# Substitutions in a nanobody directed at a Bacillus sporulation protein

The target was a sporulation protein from Bacillus sp. HMF5848, or possibly one domain of it: MMLWNYMSFSKIGTARVDLILPKDTYSPGDIIKGYYFIVGGARKQQVNRIESDFILFNQTEGTKKVIDFTTILTSKMITSAEENTFPFAFKIPFDIPFSSNDVSYYFHTRIAFHKGIESKDQDSIIIV

The starting binder was a 112-residue nanobody (VHH): EVQLVESGGGLVQAGGSLRLSCVASGITSSYNIMAWYRQPPGNERDWVATILGARTDYADSVKGRFTVSRDNAKNTLYLQMNSLEPEDTATYYCWDRLDDIWGQGTLVTVSS

Modelled complex:
């Protein structure tokens, strides 16, 4: 059974998002086409936005920055435990460094609901 | 660490203009991705605008009336609000999206 009543309730009540990509390796200028997979939480909620930030992390400097982002605007109602998909498309900028021991890339994805509850996911990719 | 302080709120008549400022302390290499949100009295926070580099996005309700901009030399994010309506009354917050840091908010009241 759930190890903690409160923890179990919170886990069950949380909507989830996962960004599904066709591969993990890309080149500058590529267009990524994938999808978001969303599972509703404990309550019916209206999704207002799905946002993904394309982030460069520089391990040597310990810094990160958003290179570009994409947004889906919607008013879709997602009921409890309902599974939904939304299309994802993203153009990788031309002028970015290749991945290396010091430079890594990932997408950080969030859902913005009408009530302000957000679910987050991260997906690493390699730029060659 | 980034800390954000909004200012410039106040009382303004409908049709008027107001400019909000958000000053960031700490190192920001251009405020990477920043946003304005607003919370009308008794309601949820609503997205207003996002800025990354030269790219700006706006909520439909403010498009054409509000302009987000920044001055990297001053570590300051701006929201120019024109043609204000009573429905624009809210506490306005700036948000550092990358670091997930919110300011304390500045109240804007638009009277009829």
């Amino acid at each position: 059974m759930m190890l903690w009543n409160y923890m179990s309730f919170s886990k069950i009540g949380t909507a989830r998002v996962d960004l599904i990509l066709p591969k993990d390796t890309y080149s500058p200028g590529d267009i990524i086409k994938g999808y978001y997979f969303i599972v509703g939480g404990a309550r019916k909620q209206q999704v207002n936005r799905i946002e993904s930030d394309f982030i460069l992390f520089n391990q040597t400097e310990g810094t990160k920055k958003v290179i570009d982002f994409t947004t889906i605007l919607t008013s879709k109602m997602i009921t409890s435990a309902e599974e939904n998909t939304f299309p994802f498309a993203f153009k990788i900028p031309f002028d970015i460094p290749f991945s290396s021991n010091d430079v890594s890339y990932y997408f950080h994805t969030r859902i913005a609901f009408h009530k302000g509850i957000e679910s987050k996911d991260q997906d690493s990719i390699i730029i060659v | 660490e980034v800390q954000l302080v909004e200012s410039g709120g106040g009382l303004v008549q409908a049709g008027g203009s107001l400019r909000l400022s958000c000053v960031a302390s700490g190192i920001t290499s251009s405020y990477n991705i920043m946003a304005w949100y607003r919370q009308p009295p008794g309601n949820e926070r609503d997205w207003v605008a996002t800025i990354l580099g030269a790219r700006t996005d706006y909520a439909d309700s403010v498009k054409g009336r509000f302009t987000v901009s920044r001055d990297n030399a001053k570590n300051t994010l701006y929201l120019q609000m024109n043609s204000l309506e009573p429905e624009d009354t809210a506490t306005y917050y700036c948000w550092d999206r990358l670091d997930d840091i919110w300011g304390q908010g500045t109240l804007v009241t638009v009277s009829s």

Residues are numbered sequentially along each chain, without an antibody numbering scheme. All structures and effects on binding were computed, and none was measured.

The site lay mostly on β-strands of the target. Binder Ile33 in CDR1 and several CDR2 residues gathered around target Val66, Asp68 and Phe69. From CDR3, Arg97 formed salt bridges with target Glu51 and Asp53, close to the like-charged Arg110, while Leu98 and Asp100 made further contacts. In the framework, Tyr37 and Trp47 met target Arg49, and Glu44 lay against Lys115 in a target loop.

Each candidate was made from the best design so far, called the parent, and compared with it.

## D100S

Binder Asp100, in CDR3, formed a salt bridge with target Lys120. Replacing it with serine was predicted to be severely damaging, and the candidate was dropped. No reliable binding pose emerged. Serine is short and uncharged, so loss of the ion pair was the likely cause.

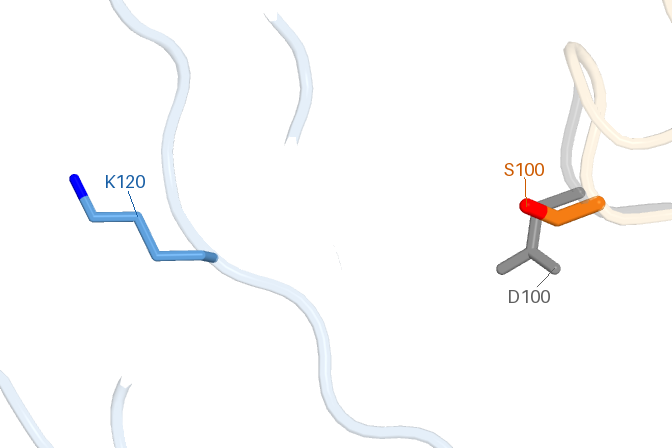
D100S beside target Lys120, with the old side chain in gray, the new one in orange and target residues in blue. Dashes in these pictures mark polar contacts in a single prediction; the text counts only contacts that most of the models share.

## N32L/L98N

Asn32 in CDR1 had no persistent contact, whereas Leu98 in CDR3 rested against target Ile55, Lys64, Lys65 and Val66. Predicted affinity fell sharply with this pair, and the parent was kept. The complex could not be modelled with confidence. A polar asparagine may have suited that greasy patch poorly, although N32L could also have contributed.

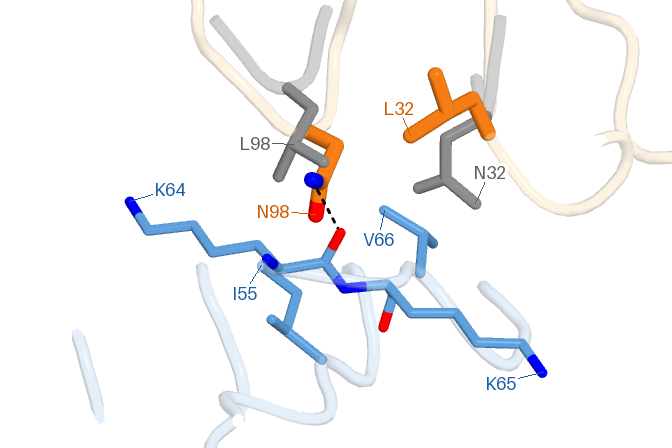
N32L/L98N, shown with target Ile55, Lys64, Lys65 and Val66.

## T50A/L98I

This candidate shortened CDR2 Thr50, which touched target Phe69, and exchanged Leu98 for its isomer at the patch around target Val66. The combination was predicted to be strongly deleterious and was set aside. It gave no dependable pose. Alanine offers less surface for packing and isoleucine branches closer to the backbone, so either might have disturbed the fit.

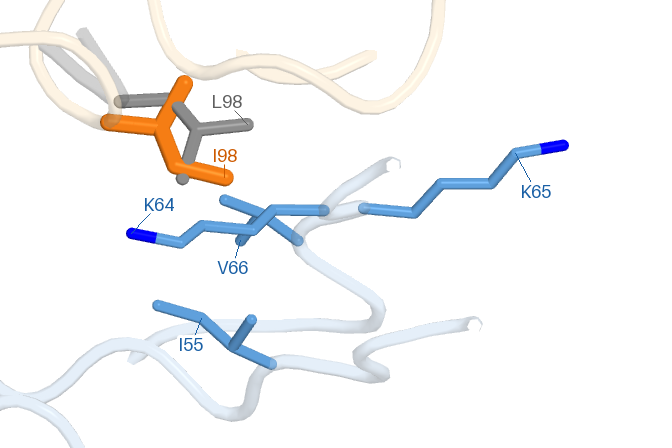
L98I with target Ile55, Lys64, Lys65 and Val66.

## G53R/W95F

Binder Gly53, in CDR2, made no lasting contact, and Trp95 in CDR3 leaned on target Arg110. Together the substitutions were predicted to be advantageous, and this candidate became the parent.

Binder Arg53 hydrogen-bonded to the backbone of target Val66 and Ile67, while Phe95 only grazed Arg110. Binder Tyr31 also gained a backbone-to-backbone hydrogen bond with Val66. Arginine is a long hydrogen-bond donor, well suited to reaching exposed carbonyls, and a firmer hold on this strand was a plausible explanation. Neither substitution was tested alone, however, so the credit belonged to the pair.

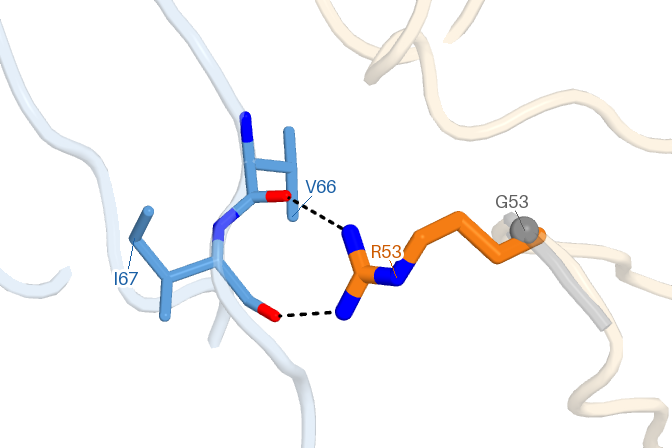
G53R next to target Val66 and Ile67.

## R55V

Arg55 in CDR2 formed a salt bridge with target Asp68, hydrogen-bonded to the backbone of Phe69 and packed against that residue. With valine in its place, predicted affinity fell steeply, so arginine stayed. Val55 still touched Phe69 but made neither polar interaction, suggesting that nonpolar contact alone was not enough here.

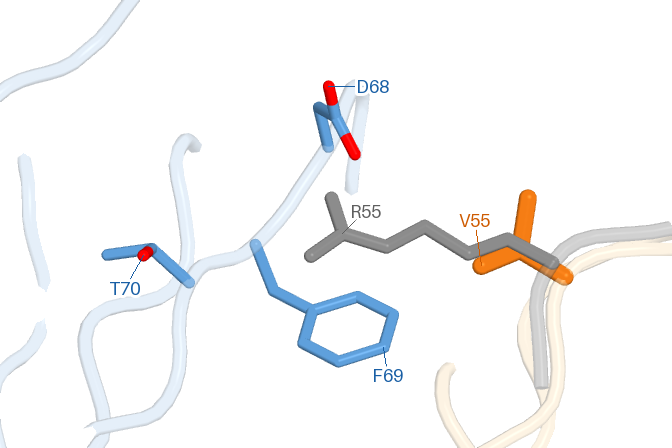
R55V with target Asp68, Phe69 and Thr70.

## L52G/L98I

Leu52 in CDR2 lay across target Val66, Asp68 and Phe69, and in this parent Leu98 contacted target Lys64 and Val66. Changing both was predicted to be highly damaging, and the parent stood. No convincing pose was found. Glycine probably left a gap and loosened CDR2, but its effect could not be separated from that of L98I.

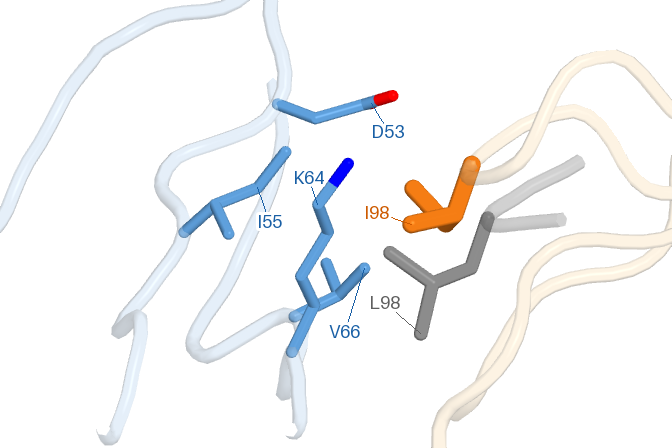
L98I among target Asp53, Ile55, Lys64 and Val66.

## Y31M/R55L

Tyr31 in CDR1 touched target Lys65 and shared a backbone hydrogen bond with Val66, while binder Arg55 engaged target Asp68 and Phe69. A large fall in predicted affinity ruled this pair out. The binder had no well-defined placement. Leucine, like valine, cannot form a salt bridge, which may explain the result, though the role of Met31 remained unknown.

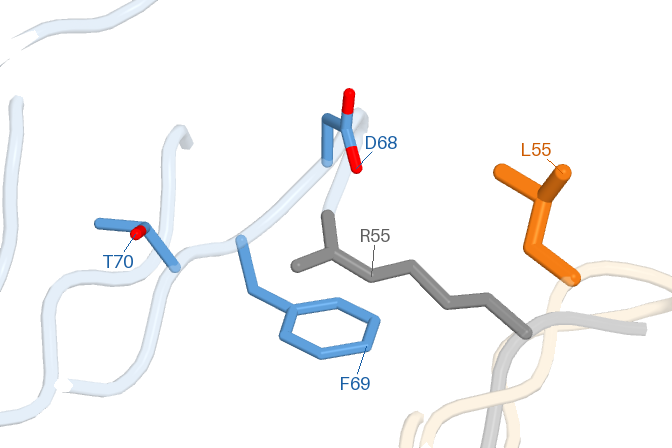
R55L alongside target Asp68, Phe69 and Thr70.

## D57N

Asp57 in CDR2 packed against target Phe69. Asparagine, similar in size but uncharged, was predicted to be deleterious and was not adopted. Asn57 no longer rested on Phe69 and only brushed target Thr71. The carboxylate may have helped to position this part of the binder, although it had no evident charged partner on the target.

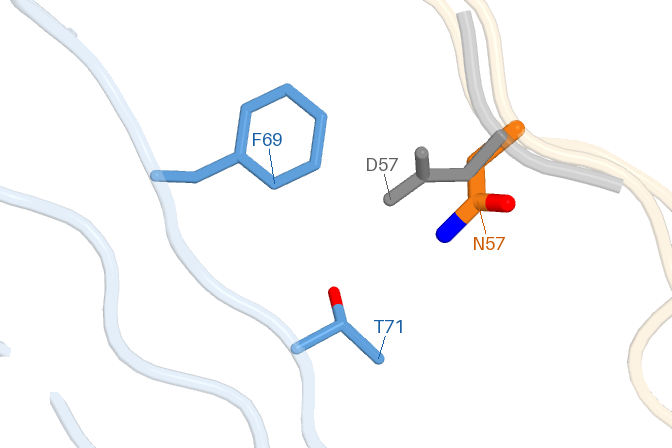
D57N near target Phe69 and Thr71.

## L98F

Binder Leu98, against target Lys64 and Val66, was next replaced by phenylalanine alone. This was predicted to be very damaging, and leucine was retained. The candidate yielded no trustworthy pose. Since both residues are hydrophobic, the size or flat shape of the ring was the likelier problem.

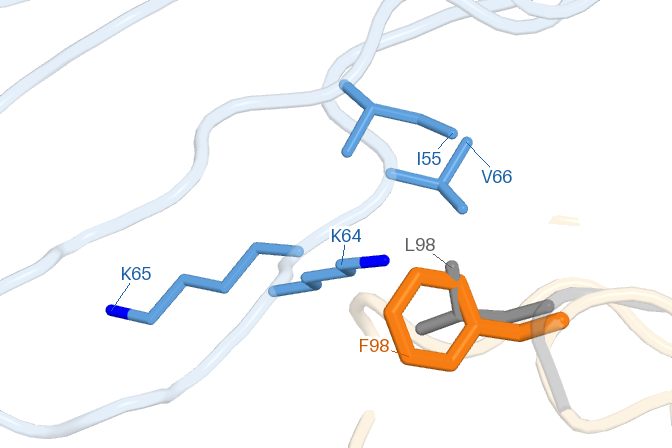
L98F with target Ile55, Lys64, Lys65 and Val66.

## L98Y

Tyrosine put a hydroxyl-bearing ring where binder Leu98 met target Lys64 and Val66. Predicted affinity fell greatly, leaving the parent unchanged. Tyr98 packed against Lys64 and hydrogen-bonded to its backbone, but lost Val66. Framework Glu44 also picked up a contact with target His114. The new interactions apparently did not make up for the fit of leucine.

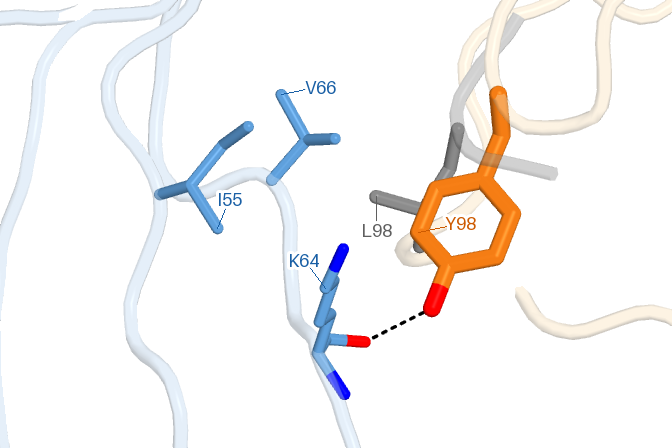
L98Y with target Ile55, Lys64 and Val66.

## D57E

This substitution lengthened binder Asp57, which lay against target Phe69, by a methylene group while preserving its charge. It was predicted to be beneficial and was carried forward with G53R/W95F. Glu57 kept the Phe69 contact and added a hydrogen bond to target Thr71. The longer side chain probably reached the threonine more comfortably.

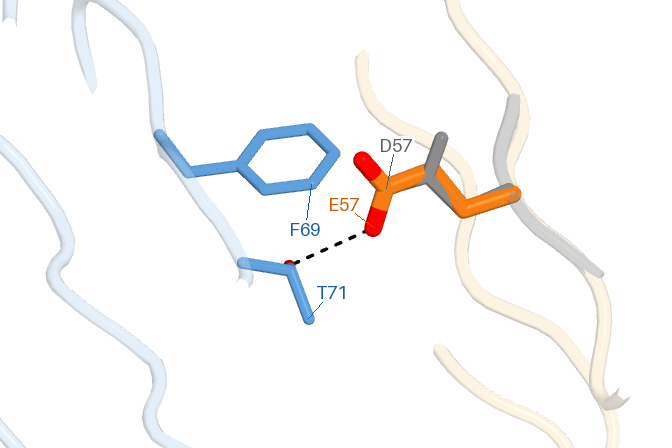
D57E beside target Phe69 and Thr71.

## L98F with Glu57 in the parent

In the new parent, binder Leu98 touched target Ile55 as well as Lys64 and Val66. Phenylalanine in this background was predicted to be strongly deleterious and was discarded. This time a pose was obtained, with Phe98 on Lys64 and Val66 but away from Ile55. The rigid ring seemed unable to follow the surface as leucine did.

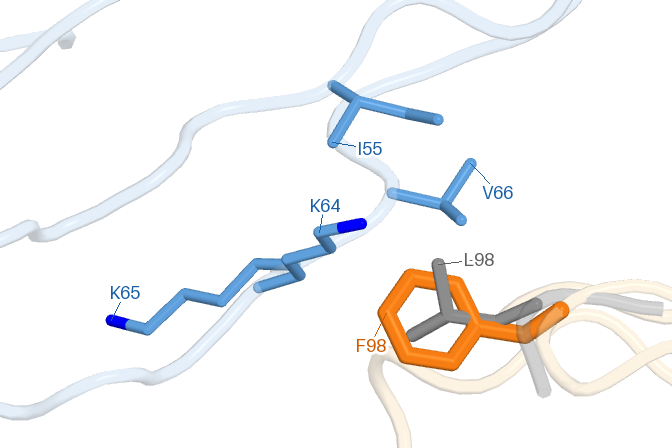
L98F in the Glu57 background, with target Ile55, Lys64, Lys65 and Val66.

## L98Q

Glutamine brought a flexible, polar side chain to the place where binder Leu98 met target Ile55, Lys64 and Val66. Predicted affinity fell, though less than with the aromatic residues, and the parent was kept.

Gln98 packed against Lys64 and Val66 and formed hydrogen bonds with Lys64, involving the backbone on each side. It lost Ile55, however, and binder Tyr31 lost its backbone bond to Val66. As with tyrosine, added hydrogen bonding appeared to be a poor exchange for well-fitted aliphatic packing.

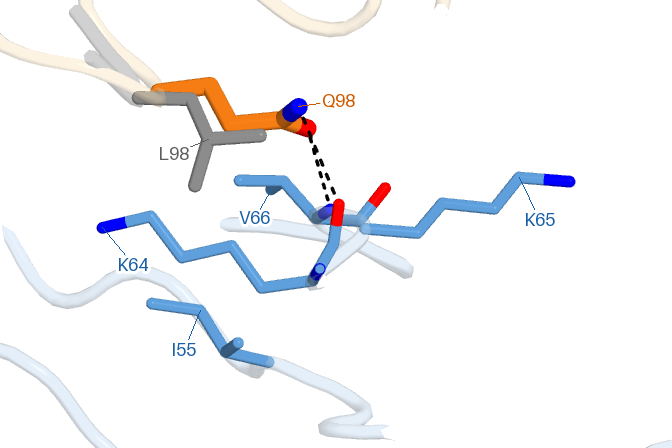
L98Q with target Ile55, Lys64, Lys65 and Val66.

## R55Y/Y58W

Both substitutions lay in CDR2, where Arg55 engaged target Asp68 and Phe69 and Tyr58 had no regular partner. The pair was predicted to be severely damaging and went no further. Tyr55 retained only the packing on Phe69, and Trp58 stayed clear of the target. The resemblance to R55V pointed to the lost polar interactions, although an indirect effect of Trp58 was possible.

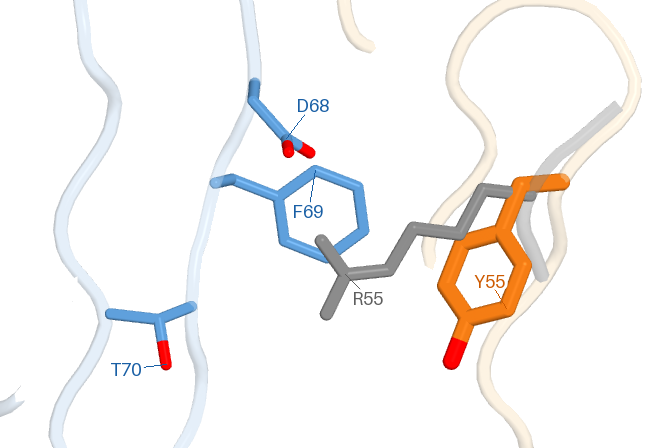
R55Y with target Asp68, Phe69 and Thr70.

## Y31F

This substitution removed the hydroxyl from binder Tyr31, which touched target Lys65 and bonded through its backbone to Val66. It was predicted to be neutral, so the parent remained in place.

Phe31 made no consistent contact, but neighbouring Asn32 took over, packing on target Lys65 and Val66 and hydrogen-bonding to the Val66 backbone. Binder Arg53 lost its bond to Val66, and Phe95 its light contact with target Arg110. Gains and losses apparently balanced, suggesting that CDR1 could meet this strand in more than one way.

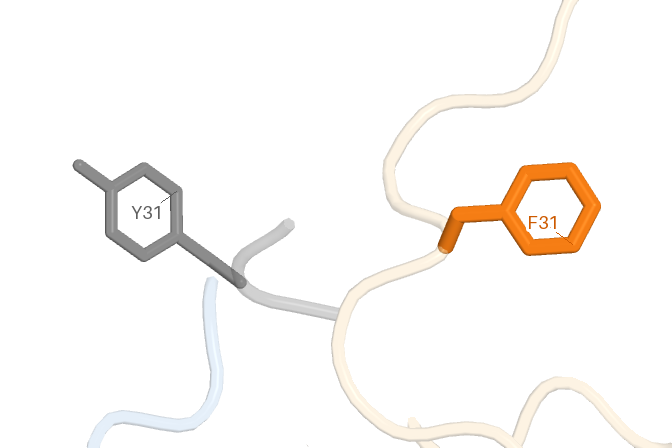
Y31F, with the old binder laid onto the new pose and no target residue close enough to be drawn.

## T50I/R53W

In CDR2, Thr50 touched target Phe69, and Arg53 hydrogen-bonded to the backbone of target Val66 and Ile67. Predicted affinity fell sharply when both were replaced, and neither substitution was kept. Ile50 still met Phe69, whereas Trp53 found no stable partner. Loss of the backbone bonds was a reasonable explanation, but the bulkier Ile50 may have shared the blame.

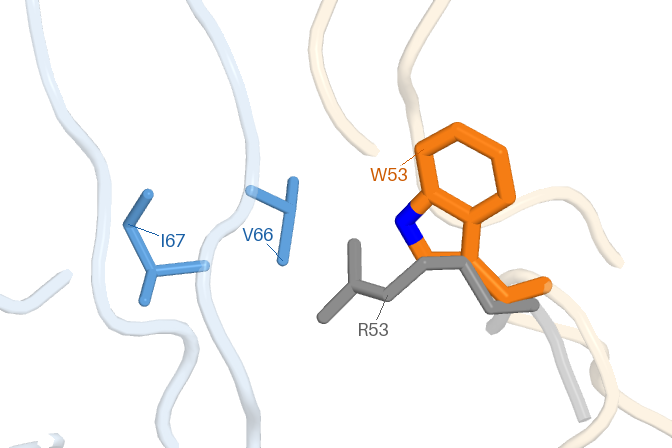
R53W near target Val66 and Ile67.

## R55K

Lysine preserved the positive charge of binder Arg55, the partner of target Asp68 and Phe69, in a smaller end group. The substitution was predicted to be advantageous and joined the parent. Lys55 kept the salt bridge, the backbone hydrogen bond and the packing. Retaining these fitted the pattern at this position, but the unchanged contacts did not explain why lysine surpassed arginine.

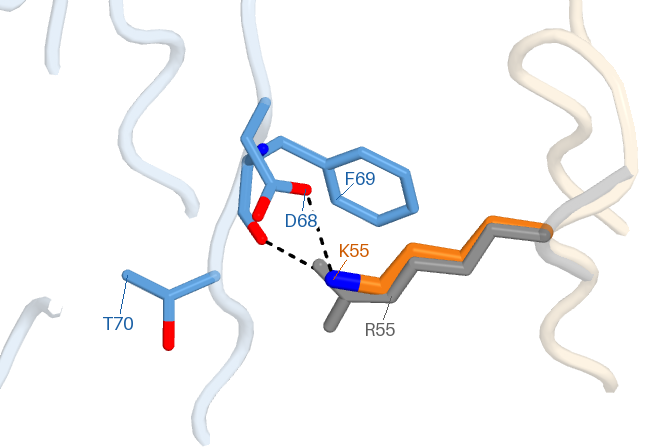
R55K with target Asp68, Phe69 and Thr70.

## E57D

Binder Glu57, which packed on target Phe69 and hydrogen-bonded to Thr71, was returned to aspartate in the Lys55 background. The reversal was predicted to be deleterious, so glutamate stayed. Asp57 made both contacts here, which meant that the mere presence of the Thr71 bond could not account for the preference. Glutamate may have formed it with better geometry.

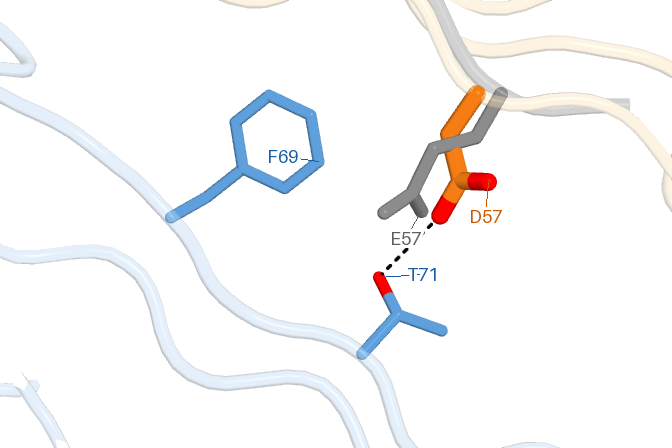
E57D beside target Phe69 and Thr71.

## The resulting design

The best design carried G53R/R55K/D57E/W95F, and its predicted affinity was far higher than that of the starting nanobody, with a confidently modelled interface.

Its sequence was: EVQLVESGGGLVQAGGSLRLSCVASGITSSYNIMAWYRQPPGNERDWVATILRAKTEYADSVKGRFTVSRDNAKNTLYLQMNSLEPEDTATYYCFDRLDDIWGQGTLVTVSS

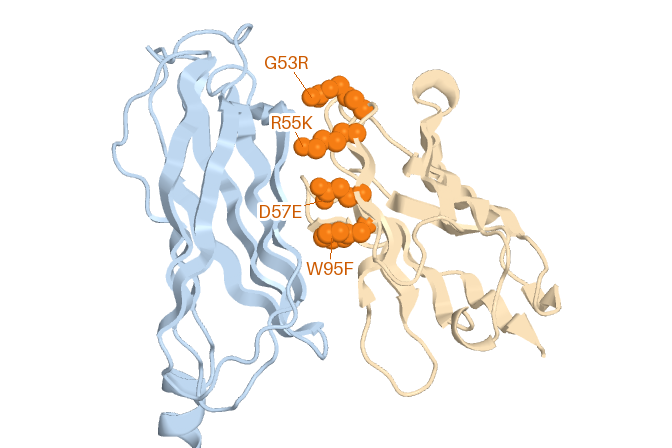
The whole final complex, with the target in pale blue, the binder in pale orange and the side chains that differ from the start as orange spheres.

## What this target wants from a binder

The predictions favored a binder that gripped the target strand from Lys64 to Thr71 with both packing and polar contacts. Binder position 55 called for a long, positive side chain to meet target Asp68 and the Phe69 backbone, with lysine ahead of arginine. Position 57, beside target Phe69 and Thr71, did best with glutamate. Arg53, which reached the backbone of target Val66 and Ile67, was favored in combination with Phe95.

In CDR3, the predictions favored leucine at position 98, against target Ile55, Lys64 and Val66, and aspartate at 100, opposite target Lys120. Binder Thr50 and Leu52 packed around target Phe69, but were changed only in pairs, so their individual importance was uncertain. Ile33, Arg97 and the framework contacts persisted without being tested. Position 31 tolerated phenylalanine as well as tyrosine.

The changes to avoid, by these predictions, were removing the charge at binder position 55, 57 or 100, and placing an aromatic or polar side chain at 98, even one that added hydrogen bonds.